# Tuning a minibinder against the ribonuclease VapC

The target is the ribonuclease VapC from the Terrabacteria group: MAVLIDTSVFVAVERGSCSLAEFIRPDQRYALSVVTAAELLHGVHRASGRREQDRSAFVEGLLAGFGTVPLDLTIARAYARISAELAAAGTPVDANDLWIAATAVARGLEVLALDGDFDRIPGVRRIGLPG

The starting design is a minibinder of 93 residues: MKLRLFDFEFDEKARKRASGRREYEFELSSDYKIKAVSFKLNGRYVLNLFLTRDGEAVLVFTETSKKPFSKSDVEKIVDEIYEKYLKRYLEEE

Folding the sequences together gives this model.
Amino acid sequence: MAVLIDTSVFVAVERGSCSLAEFIRPDQRYALSVVTAAELLHGVHRASGRREQDRSAFVEGLLAGFGTVPLDLTIARAYARISAELAAAGTPVDANDLWIAATAVARGLEVLALDGDFDRIPGVRRIGLPG
Amino acid sequence: MKLRLFDFEFDEKARKRASGRREYEFELSSDYKIKAVSFKLNGRYVLNLFLTRDGEAVLVFTETSKKPFSKSDVEKIVDEIYEKYLKRYLEEE
């Protein structure tokens, strides 16, 4: 069973506030959603000059080191169901977080994330920083 | 750790844009190694460290630099990552 790493973890690593090794266990599989990949790449395109060069190298280094989980119809079905449940409960959630959550739920994955936004989404098991 | 690099869709376009690829391998135990991969991309140098076992790999470290990573640089980084983060998991009793 794999763990889906959220964008918040990679942002913290990029800032130098923690090391990727702090999150990684040798007996655990890790992946990222294609939505997280899109968020990181969007951040590259939003930057310019030296910042763009640094961010591009970081992001491409990560993408070379992790597999991605693509979106498919199974994930879309989970998205639709969870979205309807959240709407009925009056619980607003960012669309990208919802796609990441739908990926995790559809594929039976836990989500490694640094904030608690995922805790409000039905069916998501979030894990955080050790310690 | 059950995932292999082949179990994920790899971005072959990004791999083809990279140049100056260097690889080093460091034995940590009878079961585990560190594979260090460095390459140049977009005017920067990237160092990735993979913890590997039986053809499976997980990325445990990534860093970028304006200057190439020498073998000595890689050795120091591998030692630090092993001692600080990996040793406790790999010295199972």

The site on VapC includes a helical stretch that runs from polar Q53 and D54 through A57, F58, E60, G61 and L62 to A64 and G65. Alongside lie helical L20 and A21 and a loop carrying I24, R25 and P26. The binder meets this surface mainly with its strands, helped by loops and helices. All structures and outcomes here are computed, not measured in an experiment.

## Candidate 1

Changing R to M at position 17 and L to F at position 90 is predicted to be neutral. In the binder's first helix, methionine gives up a salt bridge to target E60. In the second, phenylalanine rests on target P26 as leucine does. The starting design stays.

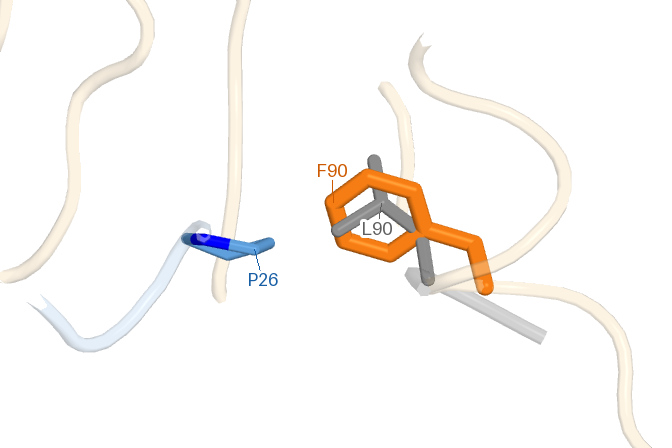
L to F at position 90 near target P26, with the old side chain gray, the new one orange and the target blue. Dashes in these pictures mark polar contacts in a single prediction; the text counts only contacts that most of the models share.

## Candidate 2

T to I at position 62 comes out far ahead in the prediction and gives the best design so far. On the binder's fourth strand, threonine lies against target F58 and L62. Isoleucine keeps both and also reaches G61. Trading a hydroxyl for more hydrocarbon probably suits this greasy patch.

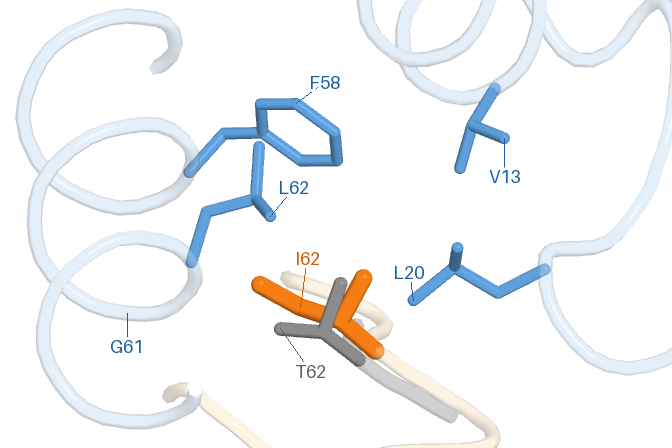
T to I at position 62, with target V13, L20, F58, G61 and L62.

## Candidate 3

Y to F at position 89 is predicted to be neutral and is not kept. Either ring, projecting from the second helix, sits against target R25 and P26, so the hydroxyl seems dispensable.

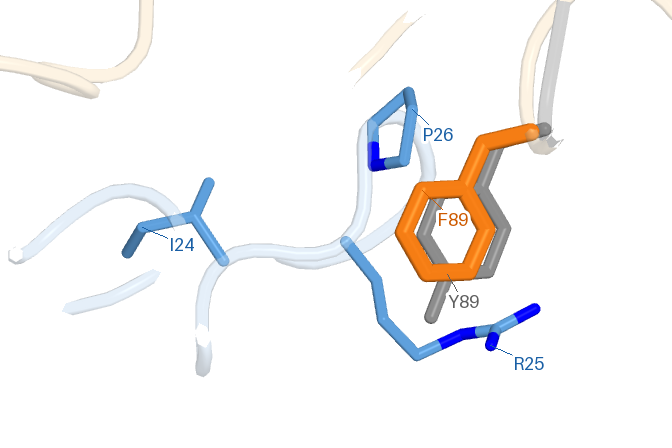
Y to F at position 89, with target I24, R25 and P26.

## Candidate 4

Together, F to E at position 6 and V to D at position 60 are predicted to be strongly deleterious, and no reliable binding arrangement emerges. Binder loop residue F6 has no consistent target contact, whereas V60, on the fourth strand, touches target I24 and shares a backbone hydrogen bond with A21. Burying a charge there is a plausible cause, though neither change is tested alone.

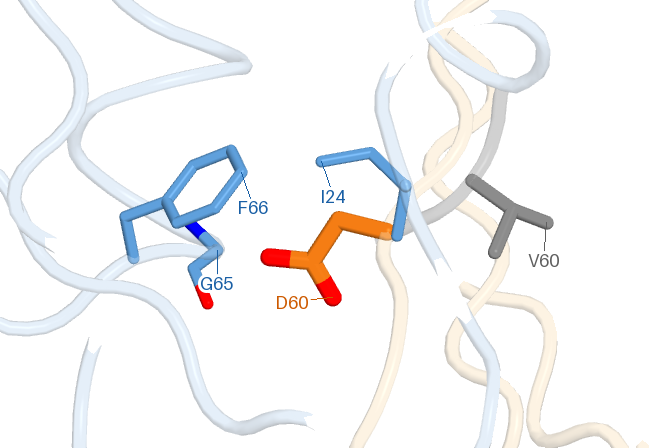
V to D at position 60, with target I24, G65 and F66.

## Candidate 5

With N to S at position 48 and F to L at position 61, the design falls far behind in the prediction. The third-strand asparagine hydrogen-bonds to the backbone of target G61, which serine seems too short to reach. Either residue at binder position 61 only grazes target S19 and L20. Binder N42 also loses a hydrogen bond to target E52, and the two changes cannot be weighed separately.

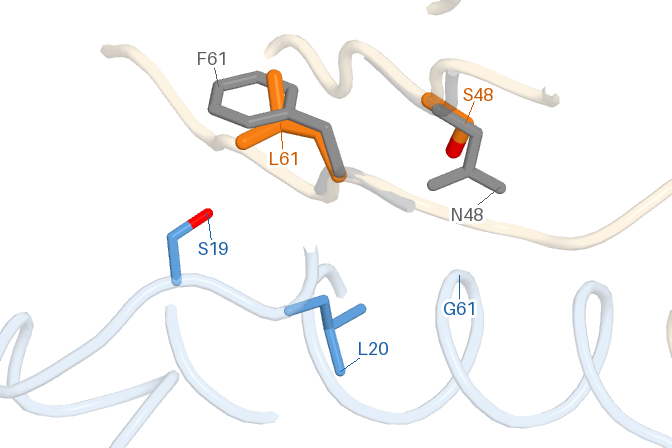
N to S at position 48 and F to L at position 61, with target S19, L20 and G61.

## Candidate 6

Pairing F to Y at position 39 with V to H at position 60 is predicted to be highly deleterious, leaving the binder's placement uncertain. Binder F39, on the second strand, only brushes target G61. Histidine may be too large or polar for valine's place beside target I24, but either change could contribute.

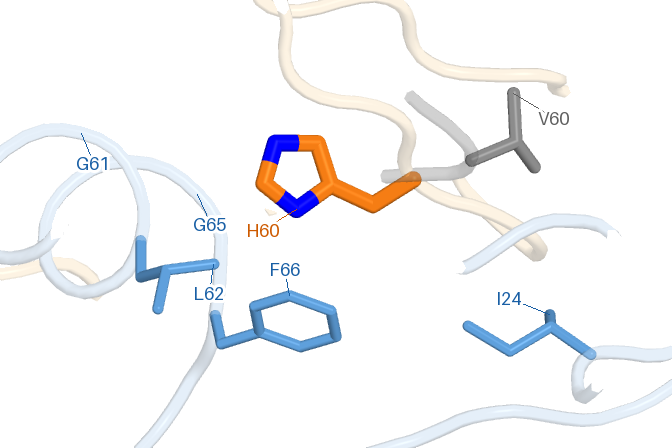
V to H at position 60, with target I24, G61, L62, G65 and F66.

## Candidate 7

E to P at position 9 comes out level in the prediction and is set aside. This loop glutamate has no stable partner on the target, and proline merely skims target T68. Binder N42 loses its hydrogen bond to target E52 at no evident cost.

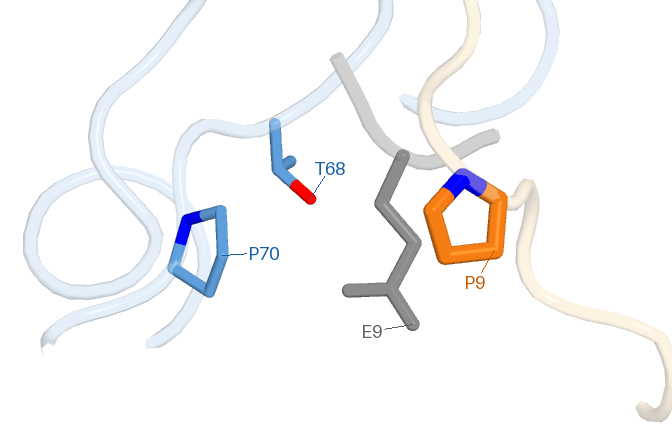
E to P at position 9, with target T68 and P70.

## Candidate 8

N to T at position 48 is predicted to be deleterious. Like serine, threonine loses the hydrogen bond to the backbone of target G61. Being polar is apparently not enough: the bond seems to need the reach of asparagine's amide.

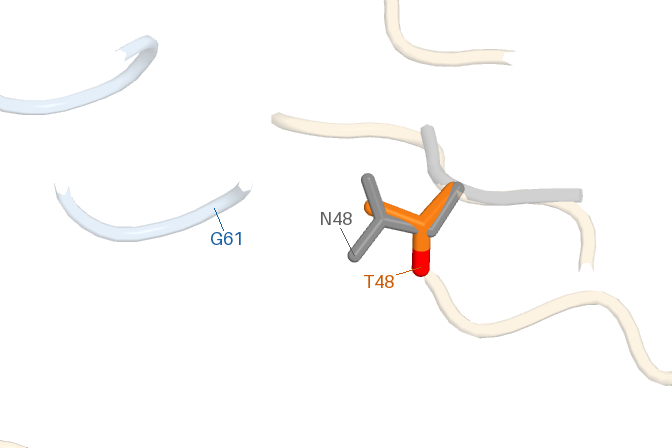
N to T at position 48, with target G61.

## Candidate 9

L to F at position 59 is predicted to be beneficial and is carried forward. Both fourth-strand side chains nestle among target L20, L62, G65 and F66, and the larger ring probably fills this hydrophobic space more fully. Elsewhere, binder R44 no longer sits near the like-charged target R50, while binder Y32 and V58 lose touch with target P26 and I24, respectively.

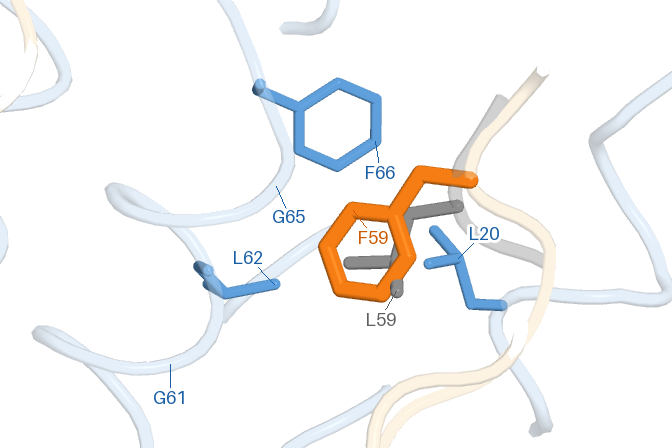
L to F at position 59, with target L20, G61, L62, G65 and F66.

## Candidate 10

R to W at position 17 lands far behind in the prediction, with no trustworthy model of the complex. In the best design so far, this arginine hardly reaches target E60. Since methionine is tolerated in candidate 1, tryptophan's bulk is a likelier problem than the lost charge.

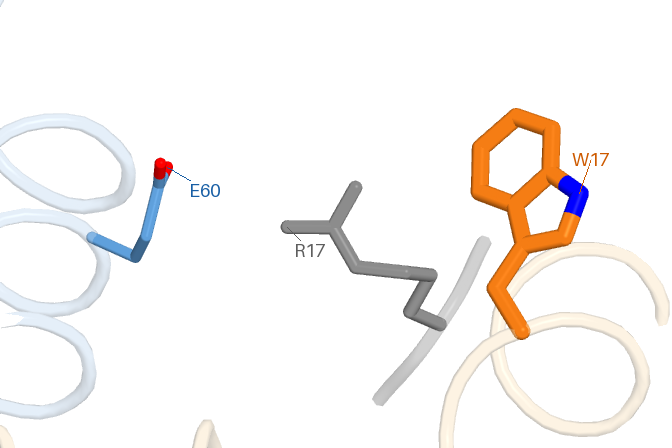
R to W at position 17, laid onto the earlier design's pose, with target E60.

## Candidate 11

K to Y at position 13 comes out ahead in the prediction and joins the best design so far. The first-helix lysine makes no lasting target contact, but tyrosine lies against target E60, plausibly widening the interface. Binder E9 also gains a backbone hydrogen bond with target A64, while binder N42 stops packing against target S56.

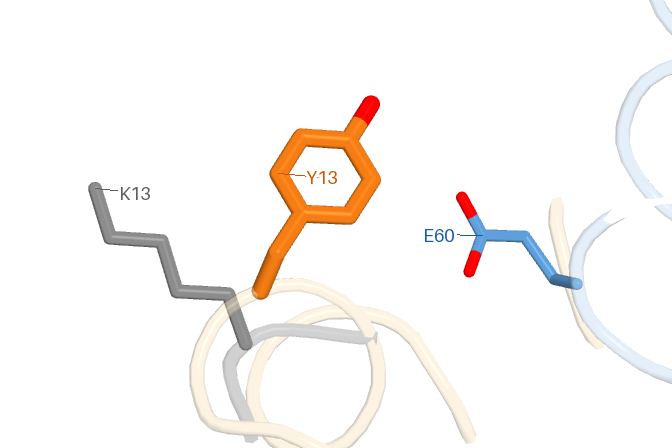
K to Y at position 13, with target E60.

## Candidate 12

R to E at position 44 is predicted to be deleterious. On the third strand, arginine forms a salt bridge with target D54, whereas glutamate puts one negative charge beside another. Repulsion is the likely cost, and a new bridge from binder K66 to target D54 does not make up the difference.

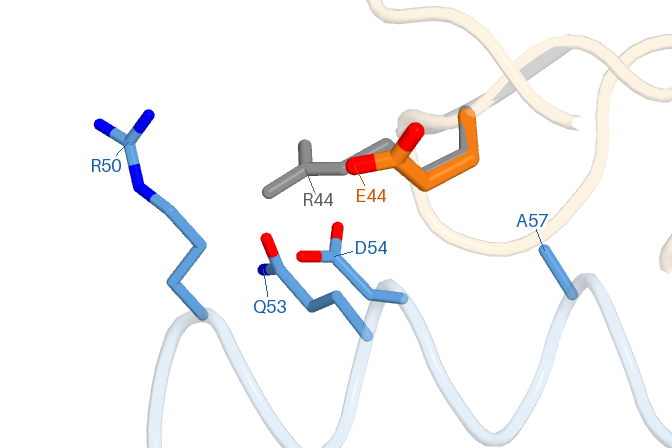
R to E at position 44, with target R50, Q53, D54 and A57.

## Candidate 13

The prediction for N to S at position 42 is neutral, so asparagine stays. Serine in this loop loses hydrogen bonds to target E52 and Q53, but still touches Q53 and bonds to S56, which may compensate.

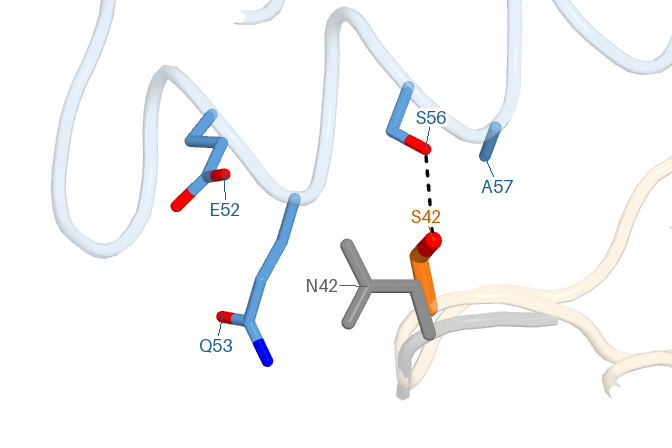
N to S at position 42, with target E52, Q53, S56 and A57.

## Candidate 14

L to F at position 90, now alone, is predicted to be neutral and is dropped. This time phenylalanine loses leucine's contact with target P26, suggesting that this contact contributes little.

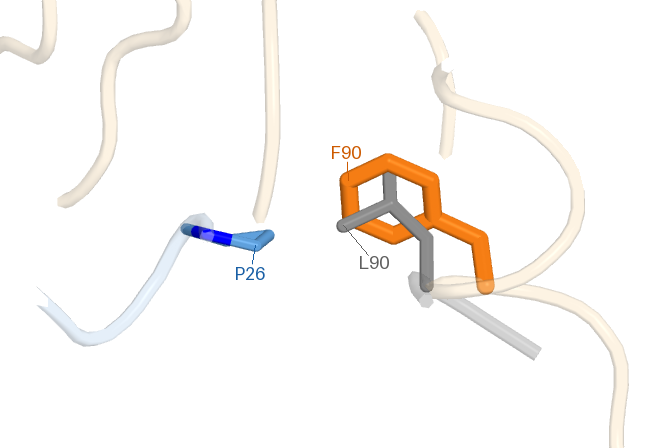
L to F at position 90, with target P26.

## Candidate 15

L to N at position 5 finishes level in the prediction and is not adopted. Both loop residues lean on target R29, with no apparent preference for a hydrophobic or polar side chain.

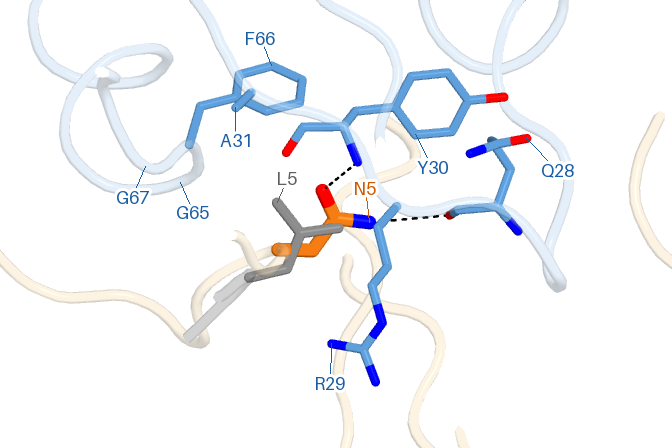
L to N at position 5, with target R29 and surrounding residues.

## Candidate 16

I to P at position 62 is predicted to be severely deleterious. Proline touches target L20 and L62 but loses F58 and G61, and contacts shift around the binder's N-terminal loop. With a constrained backbone and no amide hydrogen, proline probably distorts the strand as well.

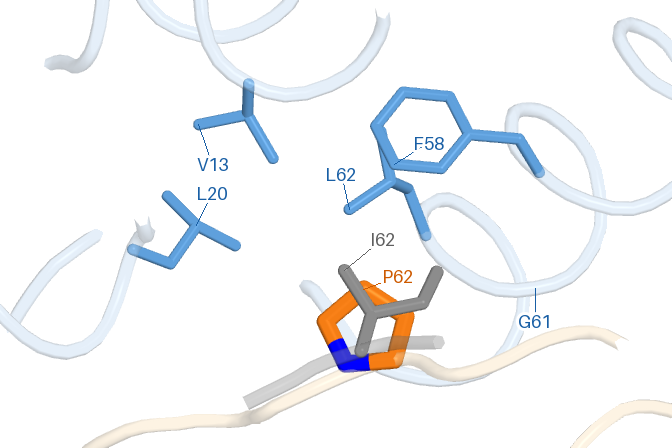
I to P at position 62, with target V13, L20, F58, G61 and L62.

## Candidate 17

F to M at position 8 with F to D at position 61 comes out ahead in the prediction, and both are kept. Methionine preserves the loop's contact with target A64. On the fourth strand, aspartate replaces a scarcely engaged ring and hydrogen-bonds to target S19, while binder N42 again packs against target S56. The new bond may help, but neither change can be credited alone.

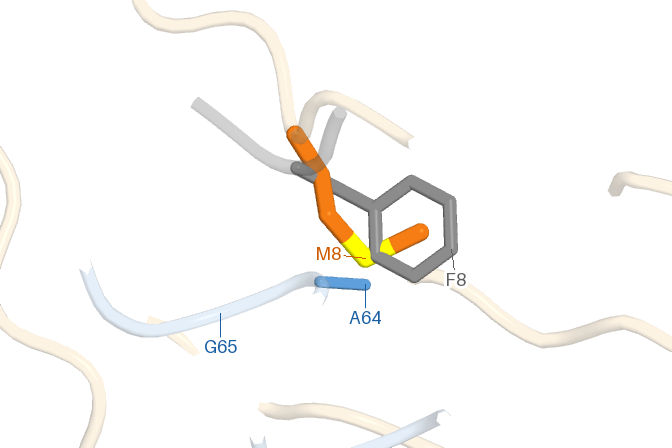
F to M at position 8, with target A64 and G65.

## Candidate 18

E to P at position 9, repeated on the best design so far, is predicted to be deleterious. Glutamate here only brushes target L63 and A64. Proline makes no regular contact, and neighboring binder M8 loses its hold on target A64. Proline may reshape the loop, and its neutral result in candidate 7 shows how a change can depend on its background.

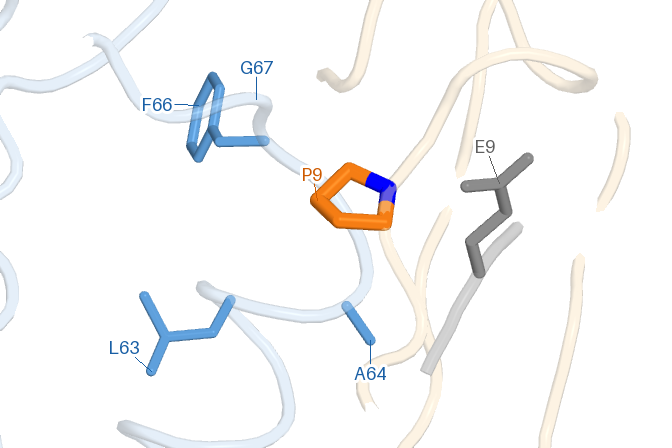
E to P at position 9, with target L63, A64, F66 and G67.

## Candidate 19

M to V at position 8 comes out behind in the prediction. The shorter, branched valine leaves target A64 and only grazes T68. Binder F10 loses A64 too, and binder N42 loses contacts with target E52 and Q53, suggesting that a longer side chain helps seat the binder.

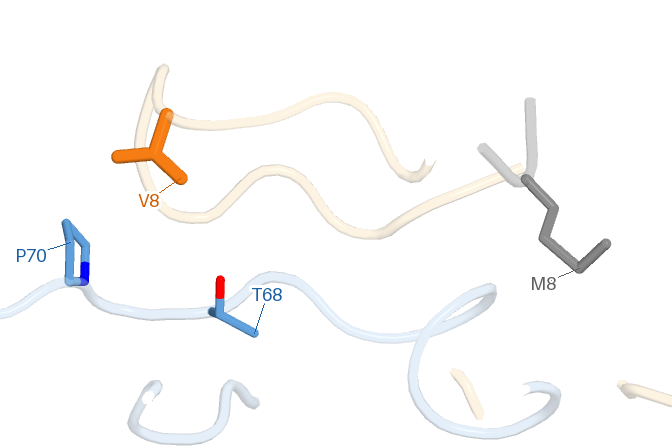
M to V at position 8, with the old binder laid onto the new pose, beside target T68 and P70.

## The final design

The overall best is candidate 17: MKLRLFDMEFDEYARKRASGRREYEFELSSDYKIKAVSFKLNGRYVLNLFLTRDGEAVFVDIETSKKPFSKSDVEKIVDEIYEKYLKRYLEEE

It carries F to M at position 8, K to Y at position 13, L to F at position 59, F to D at position 61 and T to I at position 62. It comes out far ahead of the start in the prediction, with a confidently modelled interface.

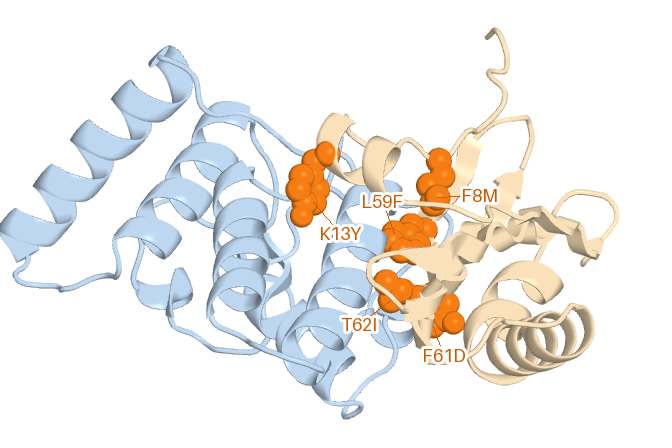
The final complex, with the target pale blue, the binder pale orange and the changed side chains as orange spheres.

## What VapC wants from a binder

The predictions favor a hydrophobic center on the binder's fourth strand: isoleucine at 62 against target F58, G61 and L62, phenylalanine at 59 among target L20, L62, G65 and F66, and probably valine at 60 beside target I24.

Around that center, they favor matched polar partners: asparagine at 48 for the backbone of target G61, and arginine at 44 for target D54. Tyrosine at 13 adds contact with target E60. Methionine at 8 on target A64 and aspartate at 61 by target S19 are favored as a pair. Binder positions 5, 42, 89 and 90 tolerate the changes tried.

The predictions argue against proline at 62 or, in the final loop, at 9, and against serine or threonine at 48, a negative charge at 44, valine at 8 and tryptophan at 17. Charged or bulky polar residues at 60 also look risky, although that evidence, like that for serine at 48, comes only from paired changes.